# Substitutions in a nanobody designed against a tRNA(Ile)-lysidine synthase domain protein

The target is a tRNA(Ile)-lysidine synthase substrate-binding domain-containing protein from Cellulomonadaceae, and the sequence used may represent a single domain of it.

Target sequence: MVVDVRVLAGALDAVRRRALRLAAVQAGCPAGSLHRVHVLALDALVVDWHGQGPVDLPGGVAARRACGRLFLGPAGPEHDGRQER

Starting nanobody (VHH, 117 residues): EVQLVESGGGLVQTGGSLRLSCTASGSNANLKYMGWYRQVPGTQYELVAGINIGGTTVYEDSVKGRFTISRDNAKNTLYLQMNSLKPEDTGMYYCAGISSSGKPWSWGQGTQVTVSS

Structure prediction before any mutation:
């Protein structure tokens, strides 16, 4: 999921953080596990950017910023060598 | 129920080009968000490029200007055009995608890209 940072940075804090929360849920985060600490870490990629690495989110999701855009998606393939139940 | 199959990897010299393809098949093959990832074994997965269904893209800083992500919705195919390849681009390249109605993310099995000096 690709999100334009310029659009987010222009929004009021409450609107921006709600949009980031919704984007994380749409990218696969369990809503019940997504807390304020995760939303604020995600928000720092927009309003406090210093070239930091990916933000880990619940549900095996990571958010990363590159070239003025965010990508929210899985940290990597979900596998561990065991059978799927 | 979506199956993703990558192709187009191989061995190429520095400065060369490759085009990776990822074809989606099965139920819900109309993916909303897609991306290319890469990994050198023993390292973390790196996002190379991502794309929304509407065509908005993102690129890792190290590949911007050299790689182009695109999609052909009629063929349910994702592409990665890789130009000016460097040895540090070597790795296993994976296609990933998710539909608005389908979870979790679907992954391909990967295609090897090796760039010789």
């Amino acid at each position: 999921m690709v999100v334009d940072v310029r659009v987010l940075a222009g929004a009021l804090d409450a609107v921006r953080r709600r949009a980031l929360r919704l984007a994380a849920v749409q990218a696969g985060c369990p809503a019940g596990s997504l807390h304020r600490v995760h939303v604020l870490a995600l928000d720092a990629l927009v309003v406090d950017w210093h070239g930091q690495g990916p933000v880990d989110l619940p549900g095996g999701v990571a958010a990363r910023r590159a070239c003025g855009r965010l990508f929210l998606g899985p940290a990597g393939p979900e596998h561990d060598g065991r059978q799927e139940r | 129920e979506v199956q993703l199959v990558e192709s187009g990897g191989g061995l190429v010299q520095t400065g060369g080009s490759l085009r990776l393809s990822c074809t989606a098949s099965g139920s819900n093959a109309n993916l909303k968000y897609m991306g290319w990832y890469r990994q050198v074994p023993g390292t973390q997965y790196e996002l190379v490029a991502g794309i929304n269904i509407g065509g908005t893209t993102v690129y890792e800083d190290s590949v911007k200007g050299r790689f182009t992500i695109s999609r052909d919705n009629a063929k349910n195919t994702l592409y990665l055009q890789m130009n000016s390849l460097k040895p540090e681009d070597t790795g296993m390249y994976y296609c990933a995608g998710i539909s608005s109605s389908g979870k979790p993310w679907s992954w391909g099995q990967g295609t090897q890209v090796t760039v010789s000096s």

Residues are numbered sequentially along each chain, not by an antibody scheme. All structures and binding outcomes described here are computed, and none is measured.

The site includes the target's N-terminal strand residues M1 and V2, helix residues Q26 and A27, and a stretch from R64 to P77 that runs through strands and loops. In the starting nanobody, Y33 of CDR1 contacts target M1 and Q26. In CDR2, N52, T56, T57 and V58 together meet target V2, A66, R69 and F71, while W105 of CDR3 reaches target A27, G73 and P74. Framework residues Y37, Y45 and W107 lie along target P74 to P77, with L47 against target R64 and F71 and K64 against target C67.

## Trial 1: N52E

For N52E, the predicted call is worse binding than the starting design. Binder N52, in CDR2, packs against target V2 and hydrogen-bonds to its backbone. The variant has no reliable modelled placement, so its contacts cannot be read. Glutamate is longer, negatively charged and unable to donate a hydrogen bond, which may make it a poor replacement for a short amide beside a strand backbone.

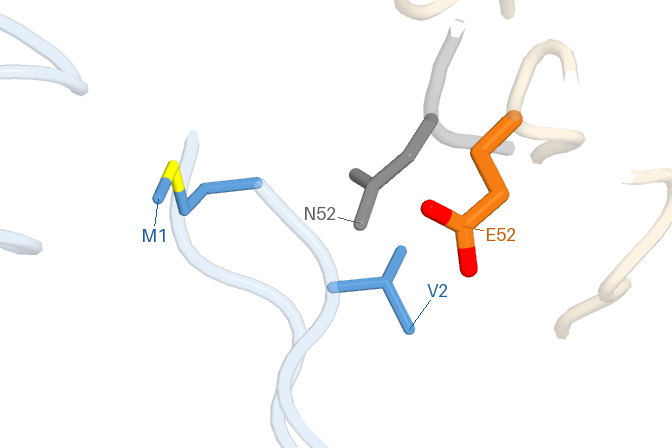
N52E near target M1 and V2, with the old side chain in gray, the new one in orange and target residues in blue. These views use one predicted model apiece and draw its polar contacts as dashes; some don't hold up in repeat predictions, and the text doesn't count them.

## Trial 2: W105F

Predicted affinity after W105F is reduced relative to the starting design. Binder W105, in CDR3, rests on target G73 and P74 and hydrogen-bonds to the backbone of A27. With phenylalanine, the position of the nanobody becomes uncertain. The substitution keeps an aromatic ring but removes the indole NH and some flat surface, suggesting that aromatic character alone is not enough here.

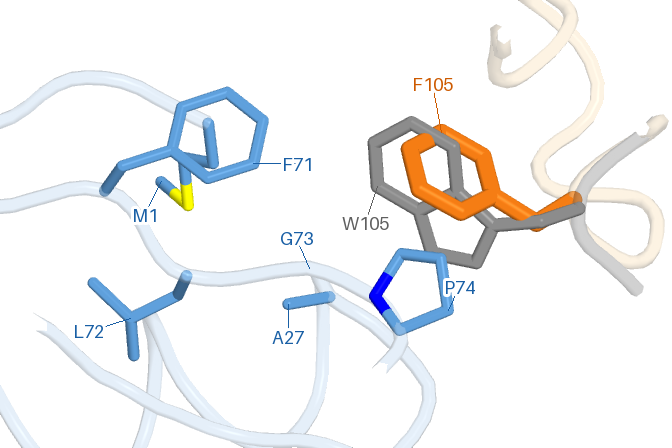
W105F laid onto the earlier design's pose, with target M1, A27, F71, L72, G73 and P74.

## Trial 3: Y33L

In the Y33L variant, modelled recognition of the target is poorer than in the starting design. Binder Y33, in CDR1, lies against target M1 and forms a hydrogen bond with Q26. Leucine is hydrophobic enough to suit a methionine neighbour, but it has a different shape and no hydroxyl. No dependable complex emerges, so the cause of the loss remains open.

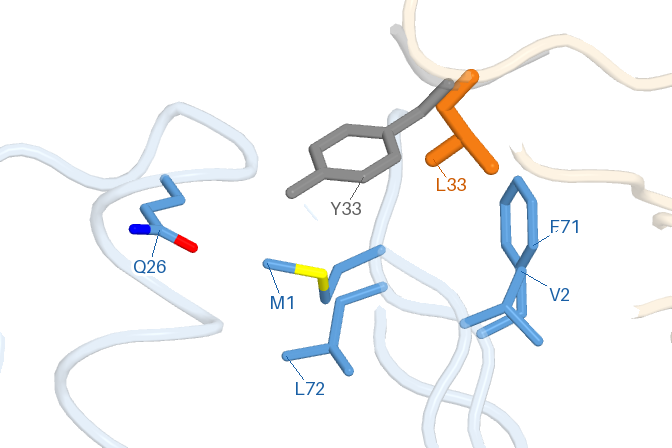
Y33L with target M1, V2, Q26, F71 and L72.

## Trial 4: N52I

In this model, N52I appears to leave the nanobody worse at binding than the starting design. Isoleucine could in principle pack against target V2, but its side chain cannot reproduce the hydrogen bond that asparagine makes to the V2 backbone. The variant does not settle into a clear pose. As with glutamate, loss of the amide is a plausible cause.

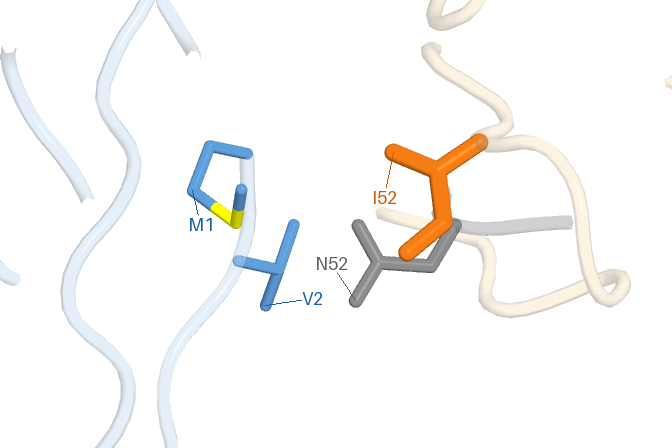
N52I beside target M1 and V2.

## Trial 5: Y33V

In the Y33V variant, predicted recognition improves over the starting design. Valine keeps the contact with target M1, gives up the hydrogen bond to Q26 and gains packing against F71. That hydrogen bond is therefore dispensable in the model. Since leucine fares worse, shape probably matters more than hydrophobicity alone: the short, β-branched valine may fit against M1 and F71 in a way the longer leucine cannot. Y33V is carried forward as the best design so far.

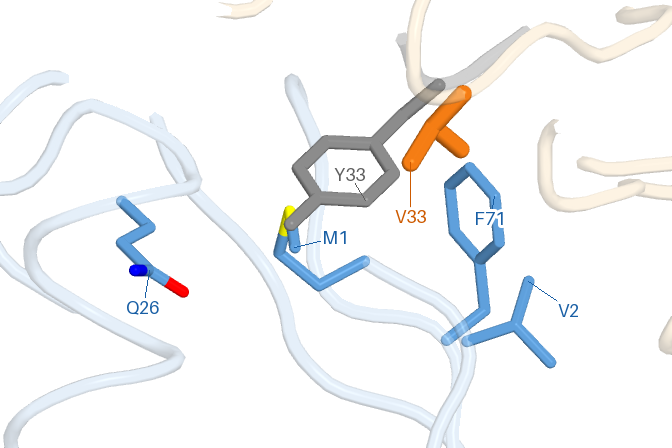
Y33V with target M1, V2, Q26 and F71.

## Trial 6: W105A

For W105A, the computed call is much worse binding than the best design so far. Alanine removes both the ring that covers target G73 and P74 and the donor for the A27 backbone, and the nanobody can no longer be placed with confidence. Together with W105F, this suggests that the position needs the whole indole, although the value of its hydrogen bond cannot be separated from that of its packing.

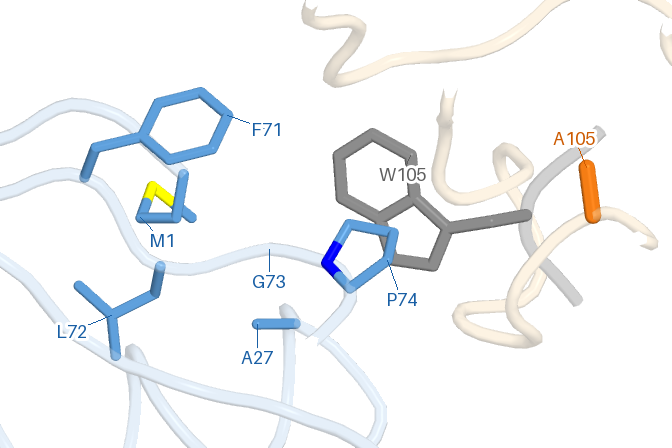
W105A with target M1, A27, F71, L72, G73 and P74.

## Trial 7: N52I

Predicted affinity after N52I, now made in the Y33V background, is sharply reduced. Isoleucine again removes the side chain that hydrogen-bonds to the backbone of target V2, and again the binding geometry is unresolved. The improvement at binder position 33 does not appear to make this polar contact expendable.

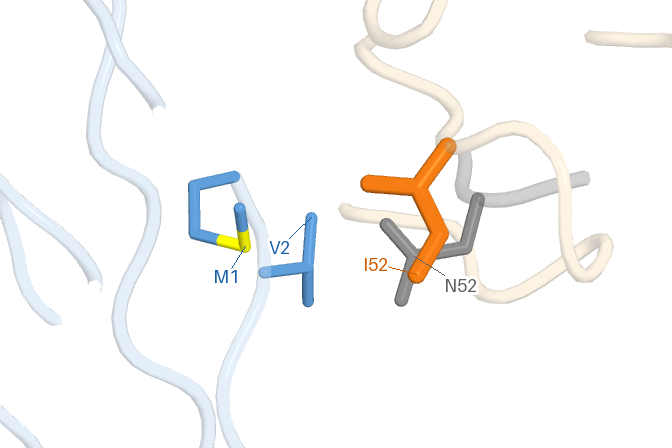
N52I in the Y33V background, next to target M1 and V2.

## Trial 8: N52G

In the N52G variant, modelled recognition is poorer than in the best design so far. Glycine gives up the side-chain hydrogen bond and packing at target V2, adds flexibility to CDR2 and yields no trustworthy pose. Because it has no side chain to clash, crowding cannot account for all the losses at this position. The likelier common cause is the missing asparagine amide.

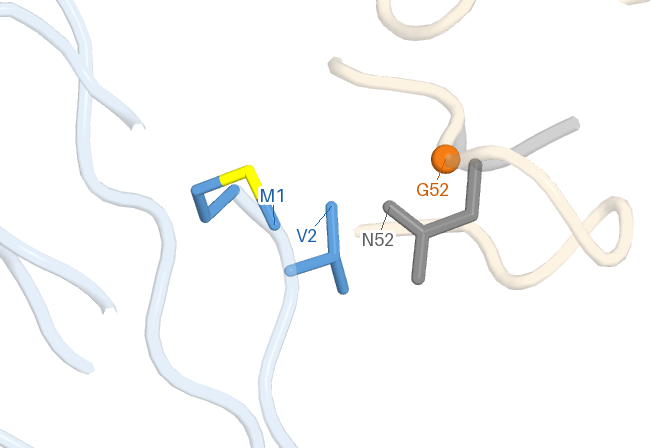
N52G near target M1 and V2.

## Trial 9: G50L

In this model, G50L appears to leave the nanobody far worse at binding than the best design so far. Binder G50, in CDR2, only grazes target V2 and F71, and the leucine variant has no well-defined placement. Slight contact need not mean spare room. Glycine may be what lets these target residues approach closely, in which case a bulky side chain would hold the surfaces apart.

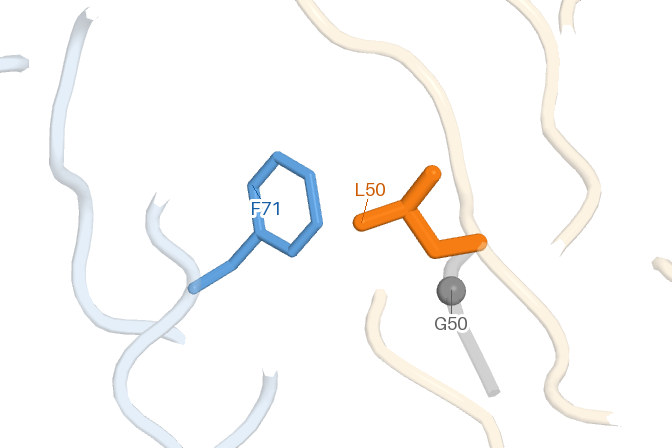
G50L beside target F71.

## Trial 10: P104R

In the P104R variant, predicted recognition improves over the best design so far. Neither proline nor arginine at this CDR3 position makes a persistent contact with the target, so the contacts do not explain the gain. An indirect effect is possible, since the substitution changes the charge and backbone freedom next to binder W105. Y33V+P104R becomes the best design so far.

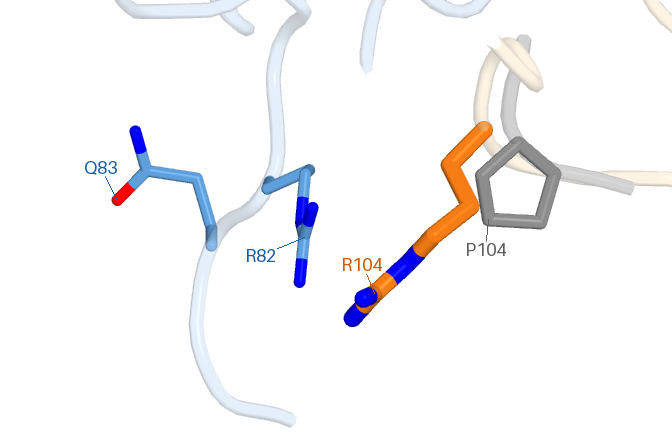
P104R with target R82 and Q83.

## Trial 11: T56W

For T56W, the predicted call is much worse binding than the best design so far. Binder T56, in CDR2, packs against target V2 and R69 in that design. Tryptophan retains both and also reaches D4. However, binder N52 loses its hydrogen bond to the V2 backbone, and binder V58 loses its packing on V2 and R69. The large ring seems to gain its extra contact by dislodging more valuable ones nearby.

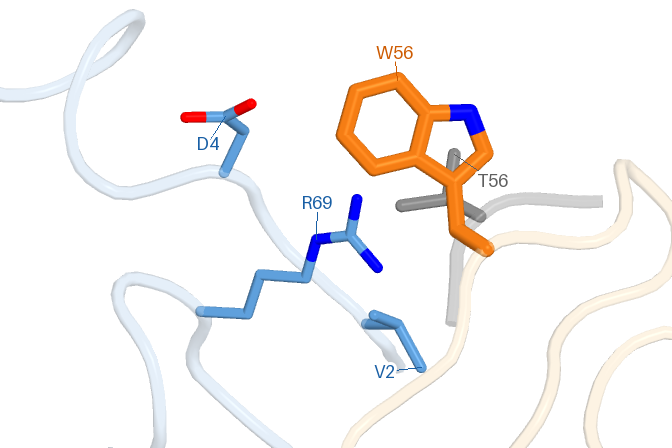
T56W with target V2, D4 and R69.

## Trial 12: I51T

Computed affinity after I51T is reduced relative to the best design so far. Binder position 51, in CDR2, makes only marginal contact with target V2 before and after the substitution, so the interface offers no direct explanation. Isoleucine here commonly packs into a nanobody's own core, and the smaller, more polar threonine may support the loop less well.

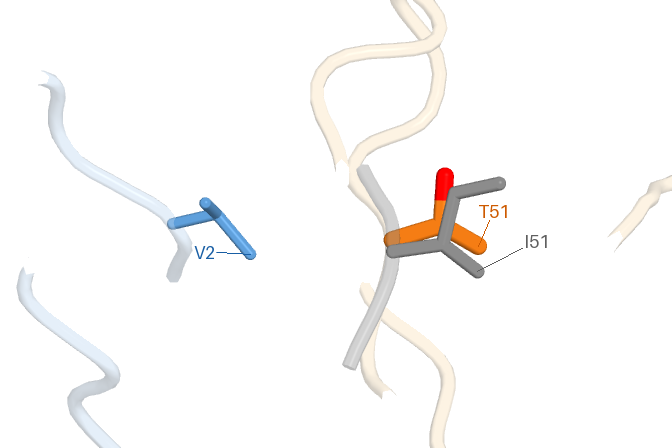
I51T near target V2.

## Trial 13: R104L

In the R104L variant, modelled recognition is far poorer than in the best design so far. Binder R104 has no stable target contact to lose, yet the leucine variant cannot be positioned reliably. The earlier gain is thus unlikely to come simply from removing proline. Arginine's charge or polarity may suit this part of CDR3, but the contacts reveal no mechanism.

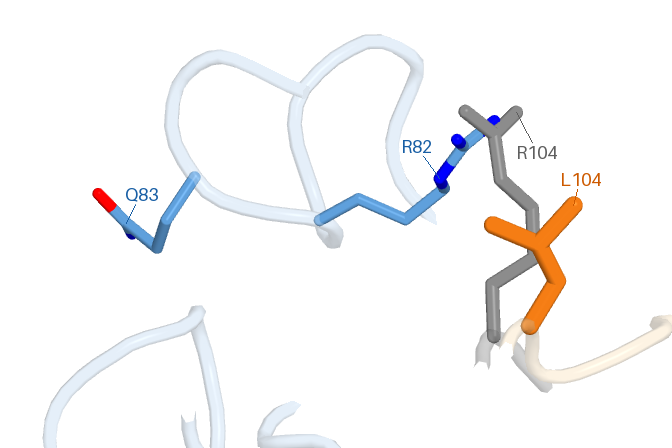
R104L with target R82 and Q83.

## Trial 14: V58S

In this model, V58S appears to leave the nanobody much worse at binding than the best design so far. Binder V58, in CDR2, packs against target V2, R69 and F71, and with serine the model finds no convincing arrangement of the complex. A small polar side chain probably covers too little of the nonpolar surface formed by the valine, the phenyl ring and the arginine's aliphatic stem.

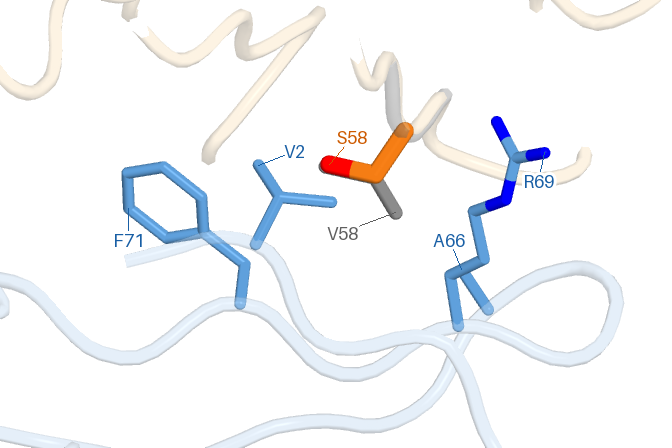
V58S laid onto the earlier design's pose, with target V2, A66, R69 and F71.

## Trial 15: I51E

In the I51E variant, predicted recognition is poorer than in the best design so far. Glutamate, like isoleucine, only brushes target V2, so the contacts again leave the result unexplained. Both polar replacements lose ground, which is consistent with a hydrophobic residue at binder position 51 supporting CDR2 from within.

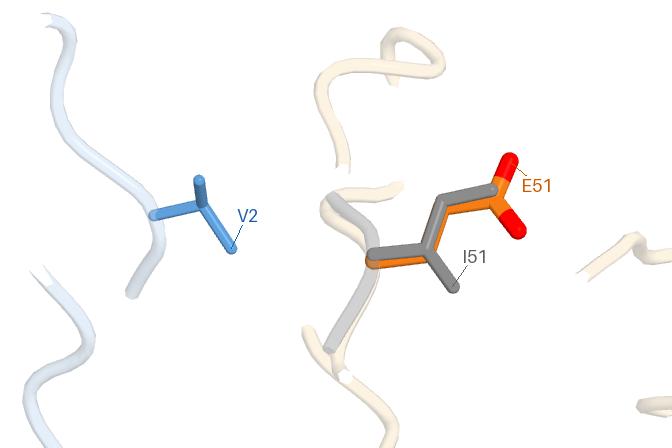
I51E near target V2.

## Trial 16: V58Y

For V58Y, the computed call is much better binding than the best design so far. Tyrosine keeps valine's contacts with target V2, R69 and F71 and extends across R64, R65, A66 and L70. Elsewhere, binder K32 loses a hydrogen bond to the backbone of target Q26, a cost that appears to be outweighed. The order of serine, valine and tyrosine suggests that this strand surface rewards broader coverage, which a flat ring can supply against both nonpolar residues and arginine side chains. V58Y is carried forward.

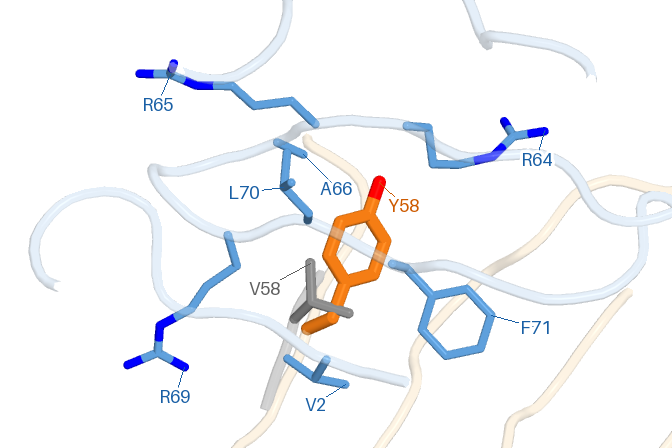
V58Y with target V2, R64, R65, A66, R69, L70 and F71.

## The resulting design: Y33V+V58Y+P104R

The best design overall is Y33V+V58Y+P104R, which is predicted to bind far better than the starting nanobody and has a confidently modelled interface.

Final sequence: EVQLVESGGGLVQTGGSLRLSCTASGSNANLKVMGWYRQVPGTQYELVAGINIGGTTYYEDSVKGRFTISRDNAKNTLYLQMNSLKPEDTGMYYCAGISSSGKRWSWGQGTQVTVSS

The starting contacts of binder N52, T57, W105 and the framework persist. In addition, binder K32 packs against target M1 and Q26, and binder E60 forms a salt bridge with target R64. Neither residue is substituted in any trial, so their individual contributions are unknown.

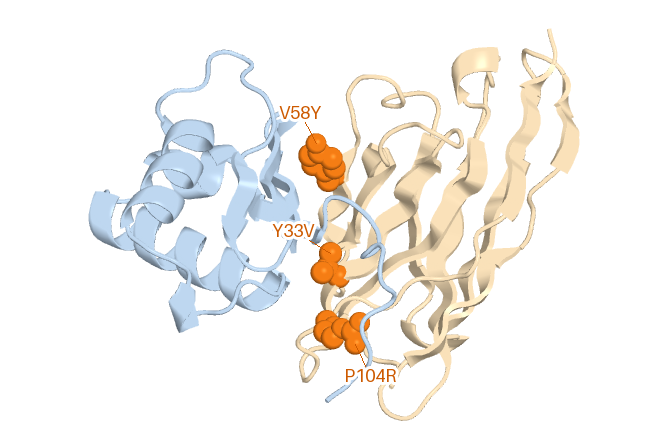
The whole final complex, with the target in pale blue, the binder in pale orange and side chains that differ from the start as orange spheres.

## What the target wants from a binder

The predictions favor close packing around target M1, V2 and F71, supported by hydrogen bonds to the target's backbone. At binder position 58, they favor tyrosine spread over the strands between target R64 and F71. At position 33, they favor compact valine against target M1 and F71 over leucine or tyrosine. Asparagine at 52 is preferred for the target V2 backbone, and tryptophan at 105 for target A27, G73 and P74, with every replacement tried at either position predicted to weaken binding.

The predictions also favor glycine at binder position 50, isoleucine at 51, threonine at 56 and arginine at 104, although the preferences at 51 and 104 have no clear basis in target contacts. The framework aromatics along target P74 to P77 belong to the modelled interface but remain untested. The changes to avoid, on these predictions, are added bulk at binder 50 or 56, polar residues at 51, a small polar residue at 58, leucine at 33 or 104, and loss of the amide at 52 or the indole at 105.